The target is the plant protein BOLA2: MGVTKEQVESSLTSKLKPSHLEVTDTSGGCGASFVVEIVSEQFEGKRLLERHRLVNAALEEEMKEIHALSIKKAITPEQWKQQQESVEPKSEA

The starting antibody Fv, numbered sequentially along each chain, is: VH: QVQLVQSGGGVVQPGRSLKLSCLASGYDIEFHFYNWVKQRPGRGLEWIGRINMGLDILHYNQDFKDRFTISRDKSKNTLYLQMNSLRPEDTAVYYCARQYLLRLDDWGQGTLVTVSS VL: DIQMTQSPSTLSASVGDRVTITCKASENIGNSLSWYQQKPGKAPKLLIYGASKLHTGVPSRFSGSGSGTDFTLTISSLQPDDFATYYCGQALSSPVTFGQGTKVEVK

The two are predicted to dock like this:
Amino acid sequence: MGVTKEQVESSLTSKLKPSHLEVTDTSGGCGASFVVEIVSEQFEGKRLLERHRLVNAALEEEMKEIHALSIKKAITPEQWKQQQESVEPKSEA
Amino acid sequence: QVQLVQSGGGVVQPGRSLKLSCLASGYDIEFHFYNWVKQRPGRGLEWIGRINMGLDILHYNQDFKDRFTISRDKSKNTLYLQMNSLRPEDTAVYYCARQYLLRLDDWGQGTLVTVSS
Amino acid sequence: DIQMTQSPSTLSASVGDRVTITCKASENIGNSLSWYQQKPGKAPKLLIYGASKLHTGVPSRFSGSGSGTDFTLTISSLQPDDFATYYCGQALSSPVTFGQGTKVEVK
Repeated sequence: MGVTKEQVESSLTSKLKPSHLEVTDTSGGCGASFVVEIVSEQFEGKRLLERHRLVNAALEEEMKEIHALSIKKAITPEQWKQQQESVEPKSEA
Repeated sequence: QVQLVQSGGGVVQPGRSLKLSCLASGYDIEFHFYNWVKQRPGRGLEWIGRINMGLDILHYNQDFKDRFTISRDKSKNTLYLQMNSLRPEDTAVYYCARQYLLRLDDWGQGTLVTVSS
Repeated sequence: DIQMTQSPSTLSASVGDRVTITCKASENIGNSLSWYQQKPGKAPKLLIYGASKLHTGVPSRFSGSGSGTDFTLTISSLQPDDFATYYCGQALSSPVTFGQGTKVEVK
């Protein structure tokens, strides 16, 4: 048995306090591989590389069990707001 | 995605040691696991283990962990395979490969190690 | 450990033939199966991941199917560039394991 999606969510939430978080198990529920989208004020003023390092570090314990982590988004709430305003036809905008 | 350039092979006598290198270049190098894979002449692929470049977390095939050590130097974007107490059956091509999700998507060119008297 | 068993070990074929290679996993791996191509003196190359998805740059004559324990790689019309050895592999569970390989050679 691998790491649960809930464990990944819990660690990211406690350490990075995201305003939006999406974690996907890409191993069919086996807990071996995850993709993460995360929005956090803690990314403010940080380059993408440093943001990814923060995410990676937040999951260091889980990484002893998981085989892959891919960070699809690591953005600030301001960047998230800008994306919501410009990207898709908005039925909910 | 990444380019993997290998070095460090050669001909050595049984009982000796050898350290192989795998230099990674590209983007997001430190956020992936990198695998070492052995292929004996005319044989299939055998996994040795892997290391996460950024977190220095290791997973080993039990069959190799007594004599083989995986390490990395993050400042040089380089992975290493230290092979000790070499035997004739360690004669093989050794590959490094990046793991993306559940697949090995980028491979180095391979390094030949020959263990012979 | 998850054992991967390929069939056949060697396959003789001519250009234009439809080629089918099978891979059986000793445990259910869902769709977490990759296929690799290797030519003599060269590193393996990823062809297919997720059982059926083509890696970037792989010709559409390659296809993969299956889930659970039984998987198939198909080359719909063999080309000269396709004479090679093919491996299935899984990285879902540690240790990572590969099939023993299938050599596709000129008839």

All structures and binding effects here are computer predictions, not measurements.

Problem: Is light-chain Gly30→Asn likely to hurt the interaction with the target?

Solution: No, the predicted interaction stays about the same. Glycine makes no steady contact, whereas asparagine hydrogen-bonds to the backbone of target Ser27. An exposed hydrogen bond may simply replace one to water. The starting design remains the reference, the best design so far.

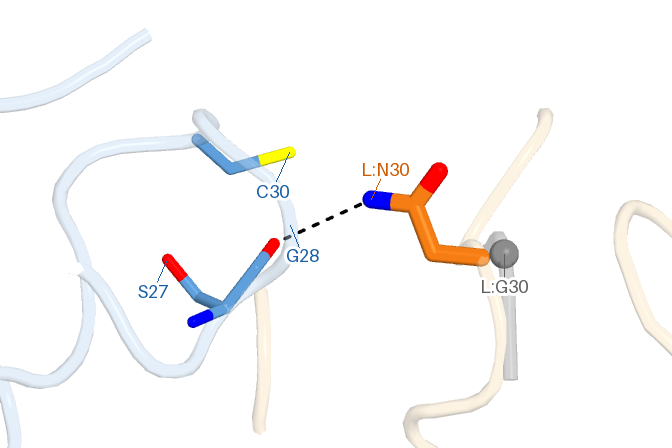
Light-chain Gly30→Asn beside target Ser27, Gly28 and Cys30, with the old residue gray, the new orange and the target blue. Only one of the repeated predictions is pictured each time, with dashes for its possible hydrogen bonds; the description keeps to bonds found in a majority of the models.

Problem: Is heavy-chain Asn52→Tyr/light-chain Ser32→Gln predicted to bind less well than the reference?

Solution: No, better. In CDR-H2, Asn52 only grazes target Asn56 and Met63; tyrosine packs against both and hydrogen-bonds to Asn56. In CDR-L1, Ser32 has no steady contact; glutamine reaches the backbone of target Thr26 and rests on Ser27. A hydrogen bond to target His67 also shifts from light-chain Ala91 to heavy-chain Gln99. Both longer side chains plausibly bridge gaps, though their contributions cannot be separated. This mutant becomes the reference.

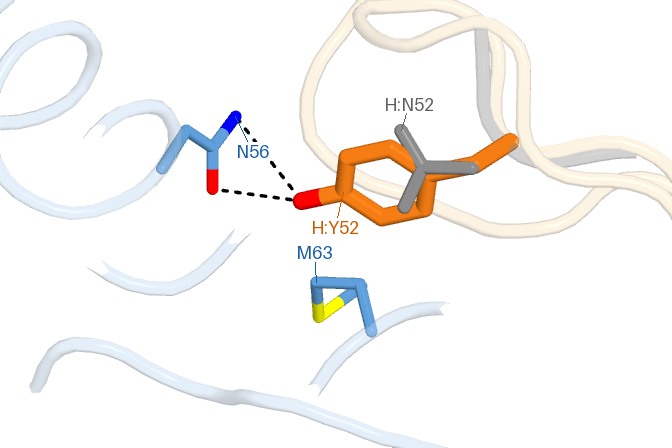
Heavy-chain Asn52→Tyr with target Asn56 and Met63.

Problem: Does heavy-chain Asp56→Asn help or harm predicted binding?

Solution: It helps. Neither residue holds a target contact, and heavy-chain Glu30 even loses its packing on target Arg53, so contacts do not explain the gain. Perhaps removing a negative charge suits a loop that lies against target Glu60. The mutation is carried forward.

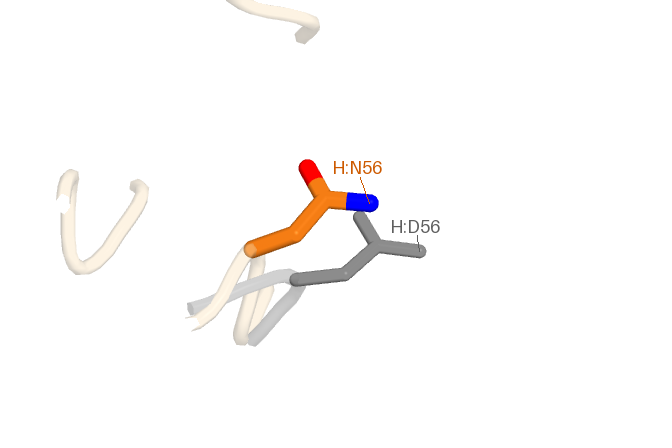
Heavy-chain Asp56→Asn, with no target residue near enough to draw.

Problem: Is modelled binding tighter, looser or the same with heavy-chain Gln99→Arg?

Solution: Looser. Arginine keeps this CDR-H3 position's hydrogen bond to the backbone of target His67 and adds packing, while heavy-chain Arg50 gains a hydrogen bond to the same histidine. Crowding two positive charges there may cost more than the contacts return. Gln99 stays.

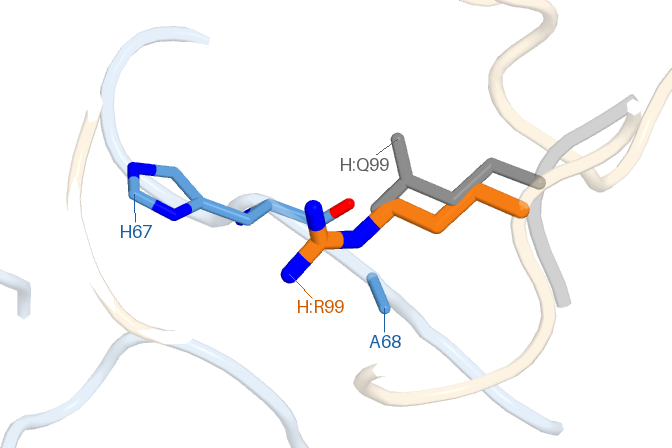
Heavy-chain Gln99→Arg with target His67 and Ala68.

Problem: How does heavy-chain Phe33→Tyr compare with the reference?

Solution: It is predicted to underperform by a wide margin. Both rings, in CDR-H1, pack on target Met63 and His67, and the added hydroxyl hydrogen-bonds to the backbone of Met63 and Ile66. The contacts alone would suggest a gain. Possibly the site is too snug for a hydroxyl, or burying one costs too much. Phe33 stays.

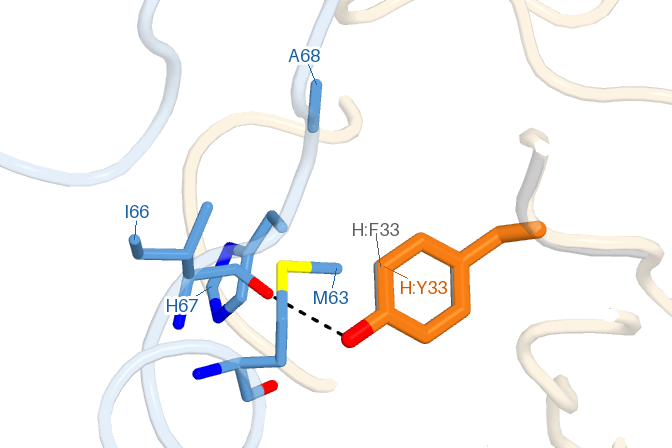
Heavy-chain Phe33→Tyr with target Met63, Ile66, His67 and Ala68.

Problem: What is the expected affinity change for heavy-chain Phe33→Thr/Arg50→Tyr/Gln99→Ser?

Solution: A decrease. Threonine gives up the ring's packing on target Met63 and His67, tyrosine only brushes the His67 that arginine leaned on, and serine loses the hydrogen bond to its backbone. Three holds on one histidine weaken together, which likely explains the loss without singling out any mutation. The reference stands.

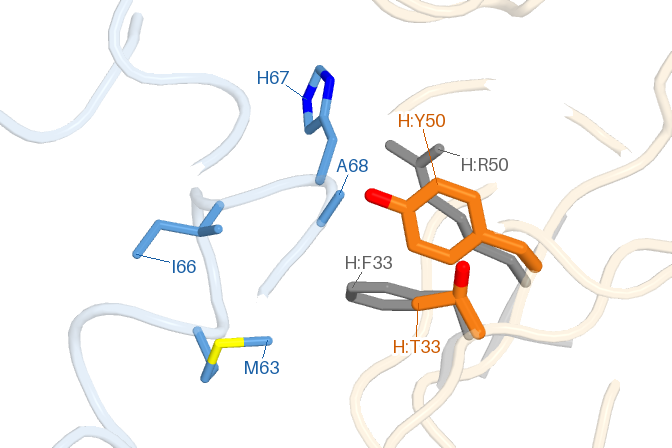
Heavy-chain Phe33→Thr/Arg50→Tyr with target Met63, Ile66, His67 and Ala68.

Problem: Is heavy-chain Leu55→Val likely to hurt the interaction?

Solution: Yes, the prediction is much worse. Leucine in CDR-H2 lies across target Asn56, Glu60 and Met63; with valine, the complex cannot be placed reliably. Valine is shorter and branches next to the backbone, so it may fail to reach this helical surface or may distort the loop. Leu55 stays.

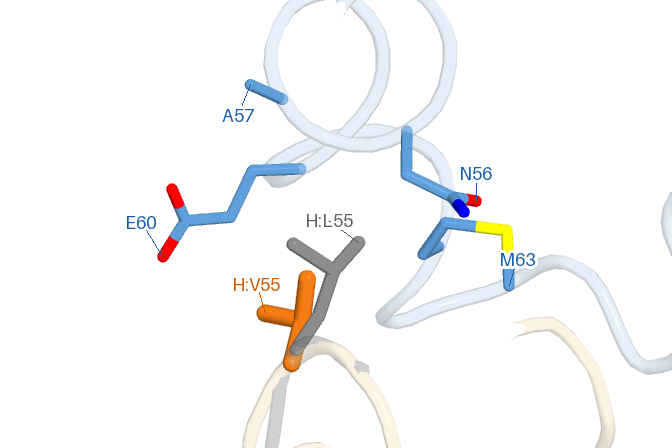
Heavy-chain Leu55→Val with target Asn56, Ala57, Glu60 and Met63.

Problem: Is heavy-chain Leu102→Ala/light-chain Leu92→Gln predicted to bind less well than the reference?

Solution: Yes, far less well. Leu102 in CDR-H3 packs on target Ser27 and Ser33, and Leu92 in CDR-L3 on Ser27 and Cys30. The mutant has no trustworthy binding pose, so its contacts are unknown. Shrinking one leucine and making the other polar probably strips nonpolar cover from this target loop, though neither change is isolated. Both leucines stay.

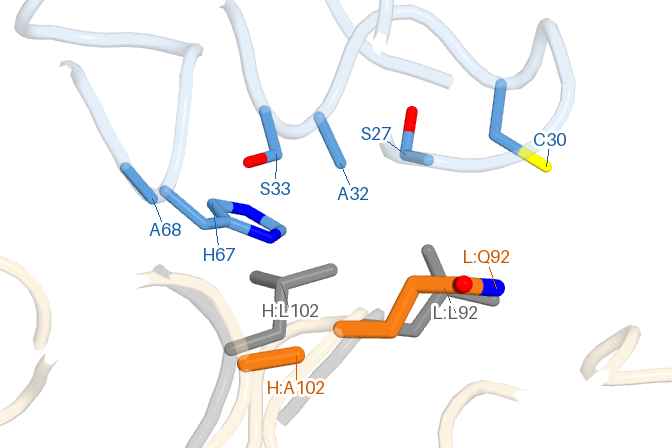
Heavy-chain Leu102→Ala/light-chain Leu92→Gln laid onto the reference pose, with target Ser27, Cys30, Ala32, Ser33, His67 and Ala68.

Problem: Does heavy-chain Tyr34→His/light-chain Gly30→Asn/light-chain Ala91→Leu help or harm predicted binding?

Solution: It helps. Asn30 again hydrogen-bonds to the backbone of target Ser27, and light-chain Gln32 packs on that serine. Position 34 has no steady contact before or after, and position 91 still only skims target His67. Since Gly30→Asn alone was neutral in the starting design, the gain may involve internal packing or cooperation with Gln32; the contacts cannot settle it. All three enter the reference.

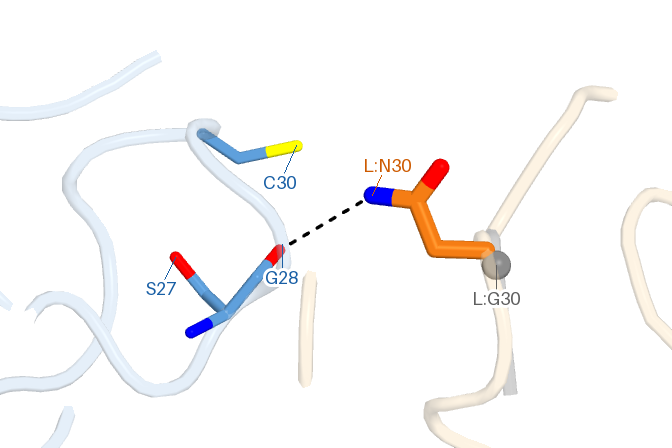
Light-chain Gly30→Asn with target Ser27, Gly28 and Cys30.

Problem: Is modelled binding tighter, looser or the same with heavy-chain Tyr100→Glu?

Solution: About the same. Tyrosine in CDR-H3 just brushes target Ser70, and glutamate makes no steady contact. Tolerance of so different a side chain suggests that this position contributes little. The reference is unchanged.

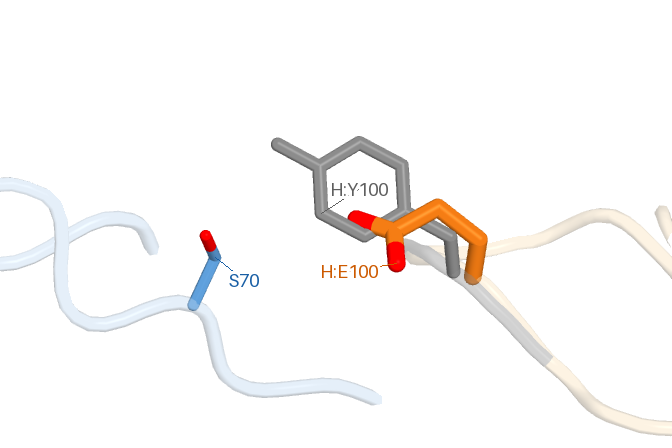
Heavy-chain Tyr100→Glu with target Ser70.

Problem: How does light-chain Val96→Ala compare with the reference?

Solution: It is predicted to roughly match it. Neither side chain at this CDR-L3 position engages the target. Heavy-chain Phe33 picks up packing on target Ala68, apparently to little effect. Val96 stays.

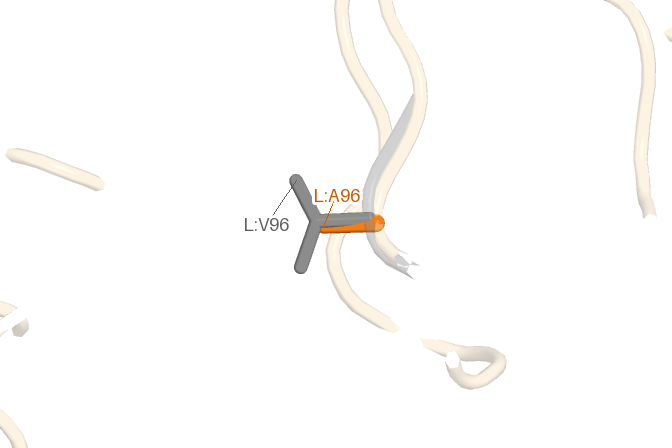
Light-chain Val96→Ala, with no target residue near enough to draw.

Problem: What is the expected affinity change for heavy-chain Met53→Phe/heavy-chain Leu101→Gly/light-chain Val96→Ala?

Solution: A decrease. Positions 53 and 96 stay clear of the target. Leu101 lightly touches a broad patch, including target Ser33 to Val35, while glycine grazes only His67 and Ala68. Light-chain Gln32 and Leu92 also lose their packing on target Ser27. Val96→Ala was neutral alone, so suspicion falls on the other two mutations or on the combination. None is kept.

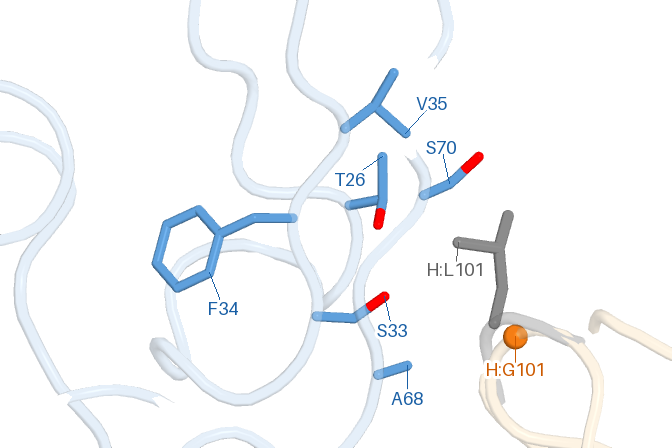
Heavy-chain Leu101→Gly with target Thr26, Ser33, Phe34, Val35, Ala68 and Ser70.

Problem: Is light-chain Leu92→Ala likely to hurt the interaction?

Solution: Yes, it likely does. The backbone hydrogen bond to target His67 survives, as it needs no particular side chain, but the packing on target Ser27 and Cys30 disappears. This single mutation suggests that leucine's nonpolar bulk matters in its own right. Leu92 stays.

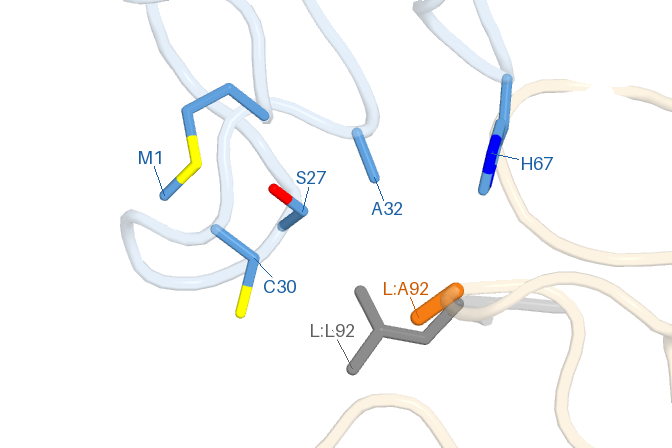
Light-chain Leu92→Ala with target Met1, Ser27, Cys30, Ala32 and His67.

Problem: Is heavy-chain Leu101→Gly/light-chain Lys53→Thr predicted to bind less well than the reference?

Solution: No, about as well. Of leucine's glancing contacts, glycine retains only target Ala68, and light-chain Gln32 loses its packing on target Ser27. Position 53 in CDR-L2 has no steady contact either way. Leu101 therefore looks dispensable, which points tentatively to heavy-chain Met53→Phe in the earlier triple mutant. The reference stands.

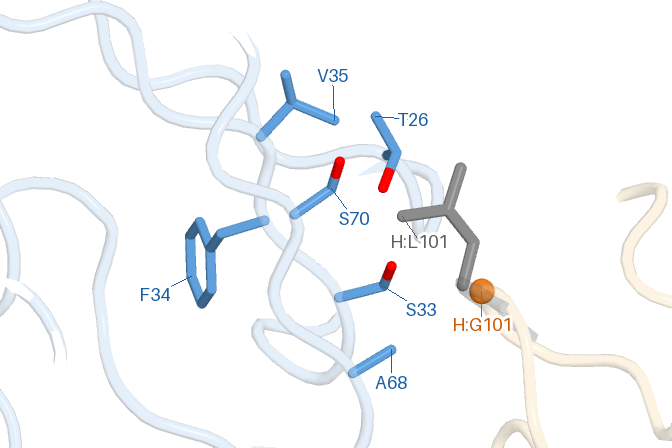
Heavy-chain Leu101→Gly beside target Thr26, Ser33, Phe34, Val35, Ala68 and Ser70.

Problem: Does heavy-chain Ile29→Val/Tyr100→Glu help or harm predicted binding?

Solution: Neither, really. Position 29 in CDR-H1 stays off the target, and glutamate, like tyrosine, only skims target Ser70. Heavy-chain Glu30 regains packing on target Arg53 without evident benefit. Both mutated positions seem peripheral, and neither change is kept.

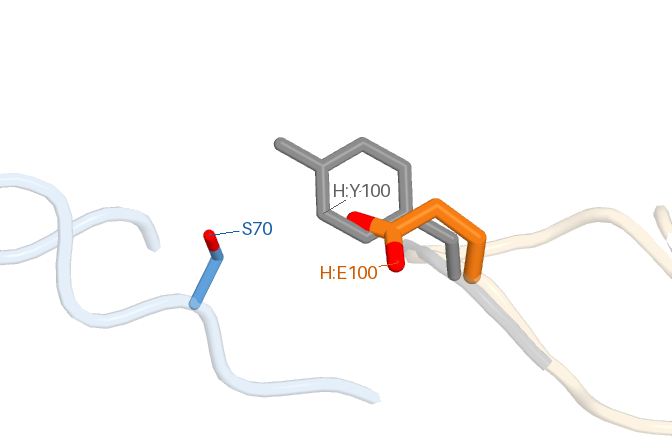
Heavy-chain Tyr100→Glu beside target Ser70.

Problem: Is modelled binding tighter, looser or the same with heavy-chain His59→Leu?

Solution: Much looser. Histidine in CDR-H2 hydrogen-bonds to the backbone of target Lys64; leucine cannot, and finds no contact in its place. New contacts elsewhere, with target Leu49, His67 and Ala68, do not compensate. Leaving this spot without any interaction may be the cost. His59 stays.

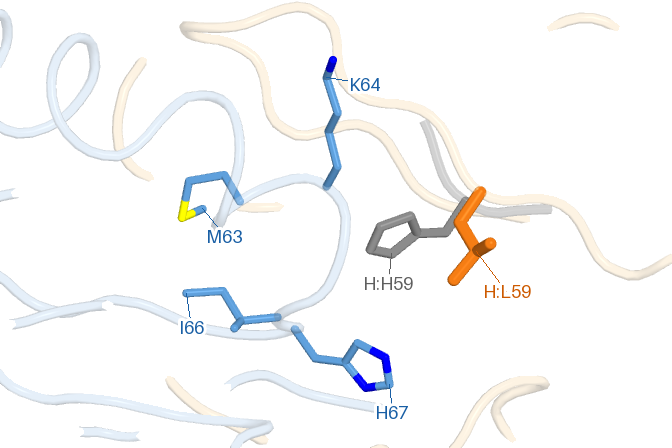
Heavy-chain His59→Leu with target Met63, Lys64, Ile66 and His67.

Problem: How does heavy-chain Ile57→Trp/Tyr100→Gln compare with the reference?

Solution: It is predicted to fall far short. Tryptophan keeps isoleucine's packing on target Met63 and Lys64 and adds packing and a hydrogen bond at Glu60, but heavy-chain Leu55 loses its own contact with Glu60. Glutamine drops a faint touch on target Ser70. Since position 100 tolerates glutamate, the bulky tryptophan is the likelier cause, perhaps by displacing Leu55, though it is not tested alone. The reference stands.

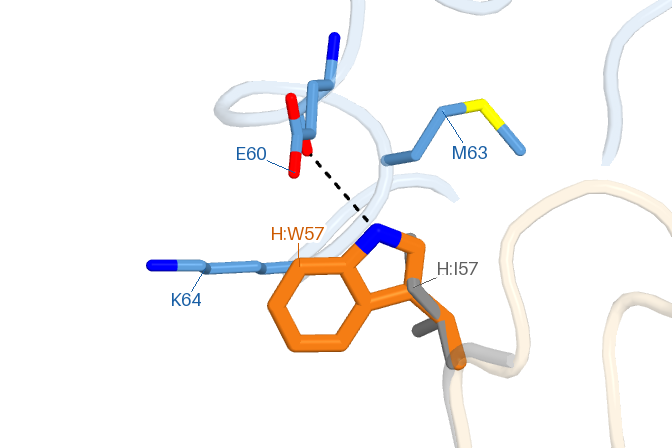
Heavy-chain Ile57→Trp with target Glu60, Met63 and Lys64.

Problem: What is the expected affinity change for heavy-chain His59→Met/light-chain Ser93→Leu?

Solution: None to speak of. Methionine loses the hydrogen bond to target Lys64 but, unlike leucine at position 59, packs on target His67. In CDR-L3, Leu93 trades serine's slight touch on His67 for packing on target Met1. Either new contact may offset the loss, so that hydrogen bond appears replaceable. Neither mutation is kept.

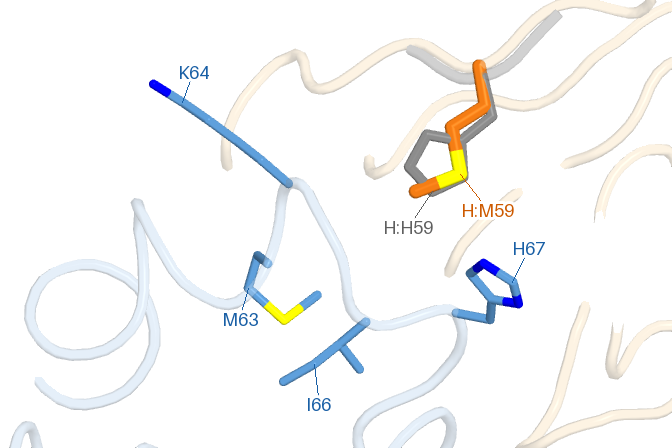
Heavy-chain His59→Met with target Met63, Lys64, Ile66 and His67.

The best design overall carries heavy-chain Tyr34→His/Asn52→Tyr/Asp56→Asn and light-chain Gly30→Asn/Ser32→Gln/Ala91→Leu. It is predicted to bind far better than the starting design, with moderate confidence in the modelled interface.

Its sequence is: VH: QVQLVQSGGGVVQPGRSLKLSCLASGYDIEFHFHNWVKQRPGRGLEWIGRIYMGLNILHYNQDFKDRFTISRDKSKNTLYLQMNSLRPEDTAVYYCARQYLLRLDDWGQGTLVTVSS VL: DIQMTQSPSTLSASVGDRVTITCKASENINNQLSWYQQKPGKAPKLLIYGASKLHTGVPSRFSGSGSGTDFTLTISSLQPDDFATYYCGQLLSSPVTFGQGTKVEVK

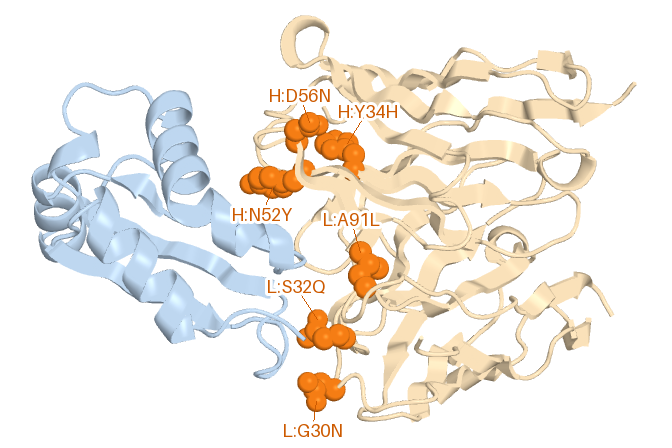
The final complex, with the target pale blue, the binder pale orange and side chains that differ from the start as orange spheres.

What, then, does BOLA2 want from a binder? Along its helical surface, the predictions favor closely fitted nonpolar and aromatic side chains on the heavy chain: Leu55 across target Asn56, Glu60 and Met63, Ile57 on Met63 and Lys64, and Tyr52 on Asn56 and Met63. Heavy-chain Phe31 packing near target Leu49 and His52, and the salt bridge from heavy-chain Glu30 to target Arg53, persist but are never tested.

Around target His67, they favor a plain phenylalanine at heavy-chain 33, Arg50 alongside it, and a neutral hydrogen-bonding Gln99. Heavy-chain 59 seems to need a side chain that reaches the target, as histidine and methionine do. At the target's Thr26 to Ser33 stretch, they favor nonpolar bulk from light-chain Leu92 and probably heavy-chain Leu102, with light-chain Asn30 and Gln32 offering amides to the backbone. Away from direct contact, heavy-chain 56 does better as asparagine than as aspartate, while heavy-chain 29, 100 and 101 and light-chain 53 and 96 look tolerant.

The predictions argue against shortening light-chain Leu92 or heavy-chain Leu55 and, on the heavy chain, against tyrosine at 33, arginine at 99, leucine at 59 and probably tryptophan at 57. Several of these add contacts and still fare worse, so the fit of a side chain appears to matter more than how much it touches.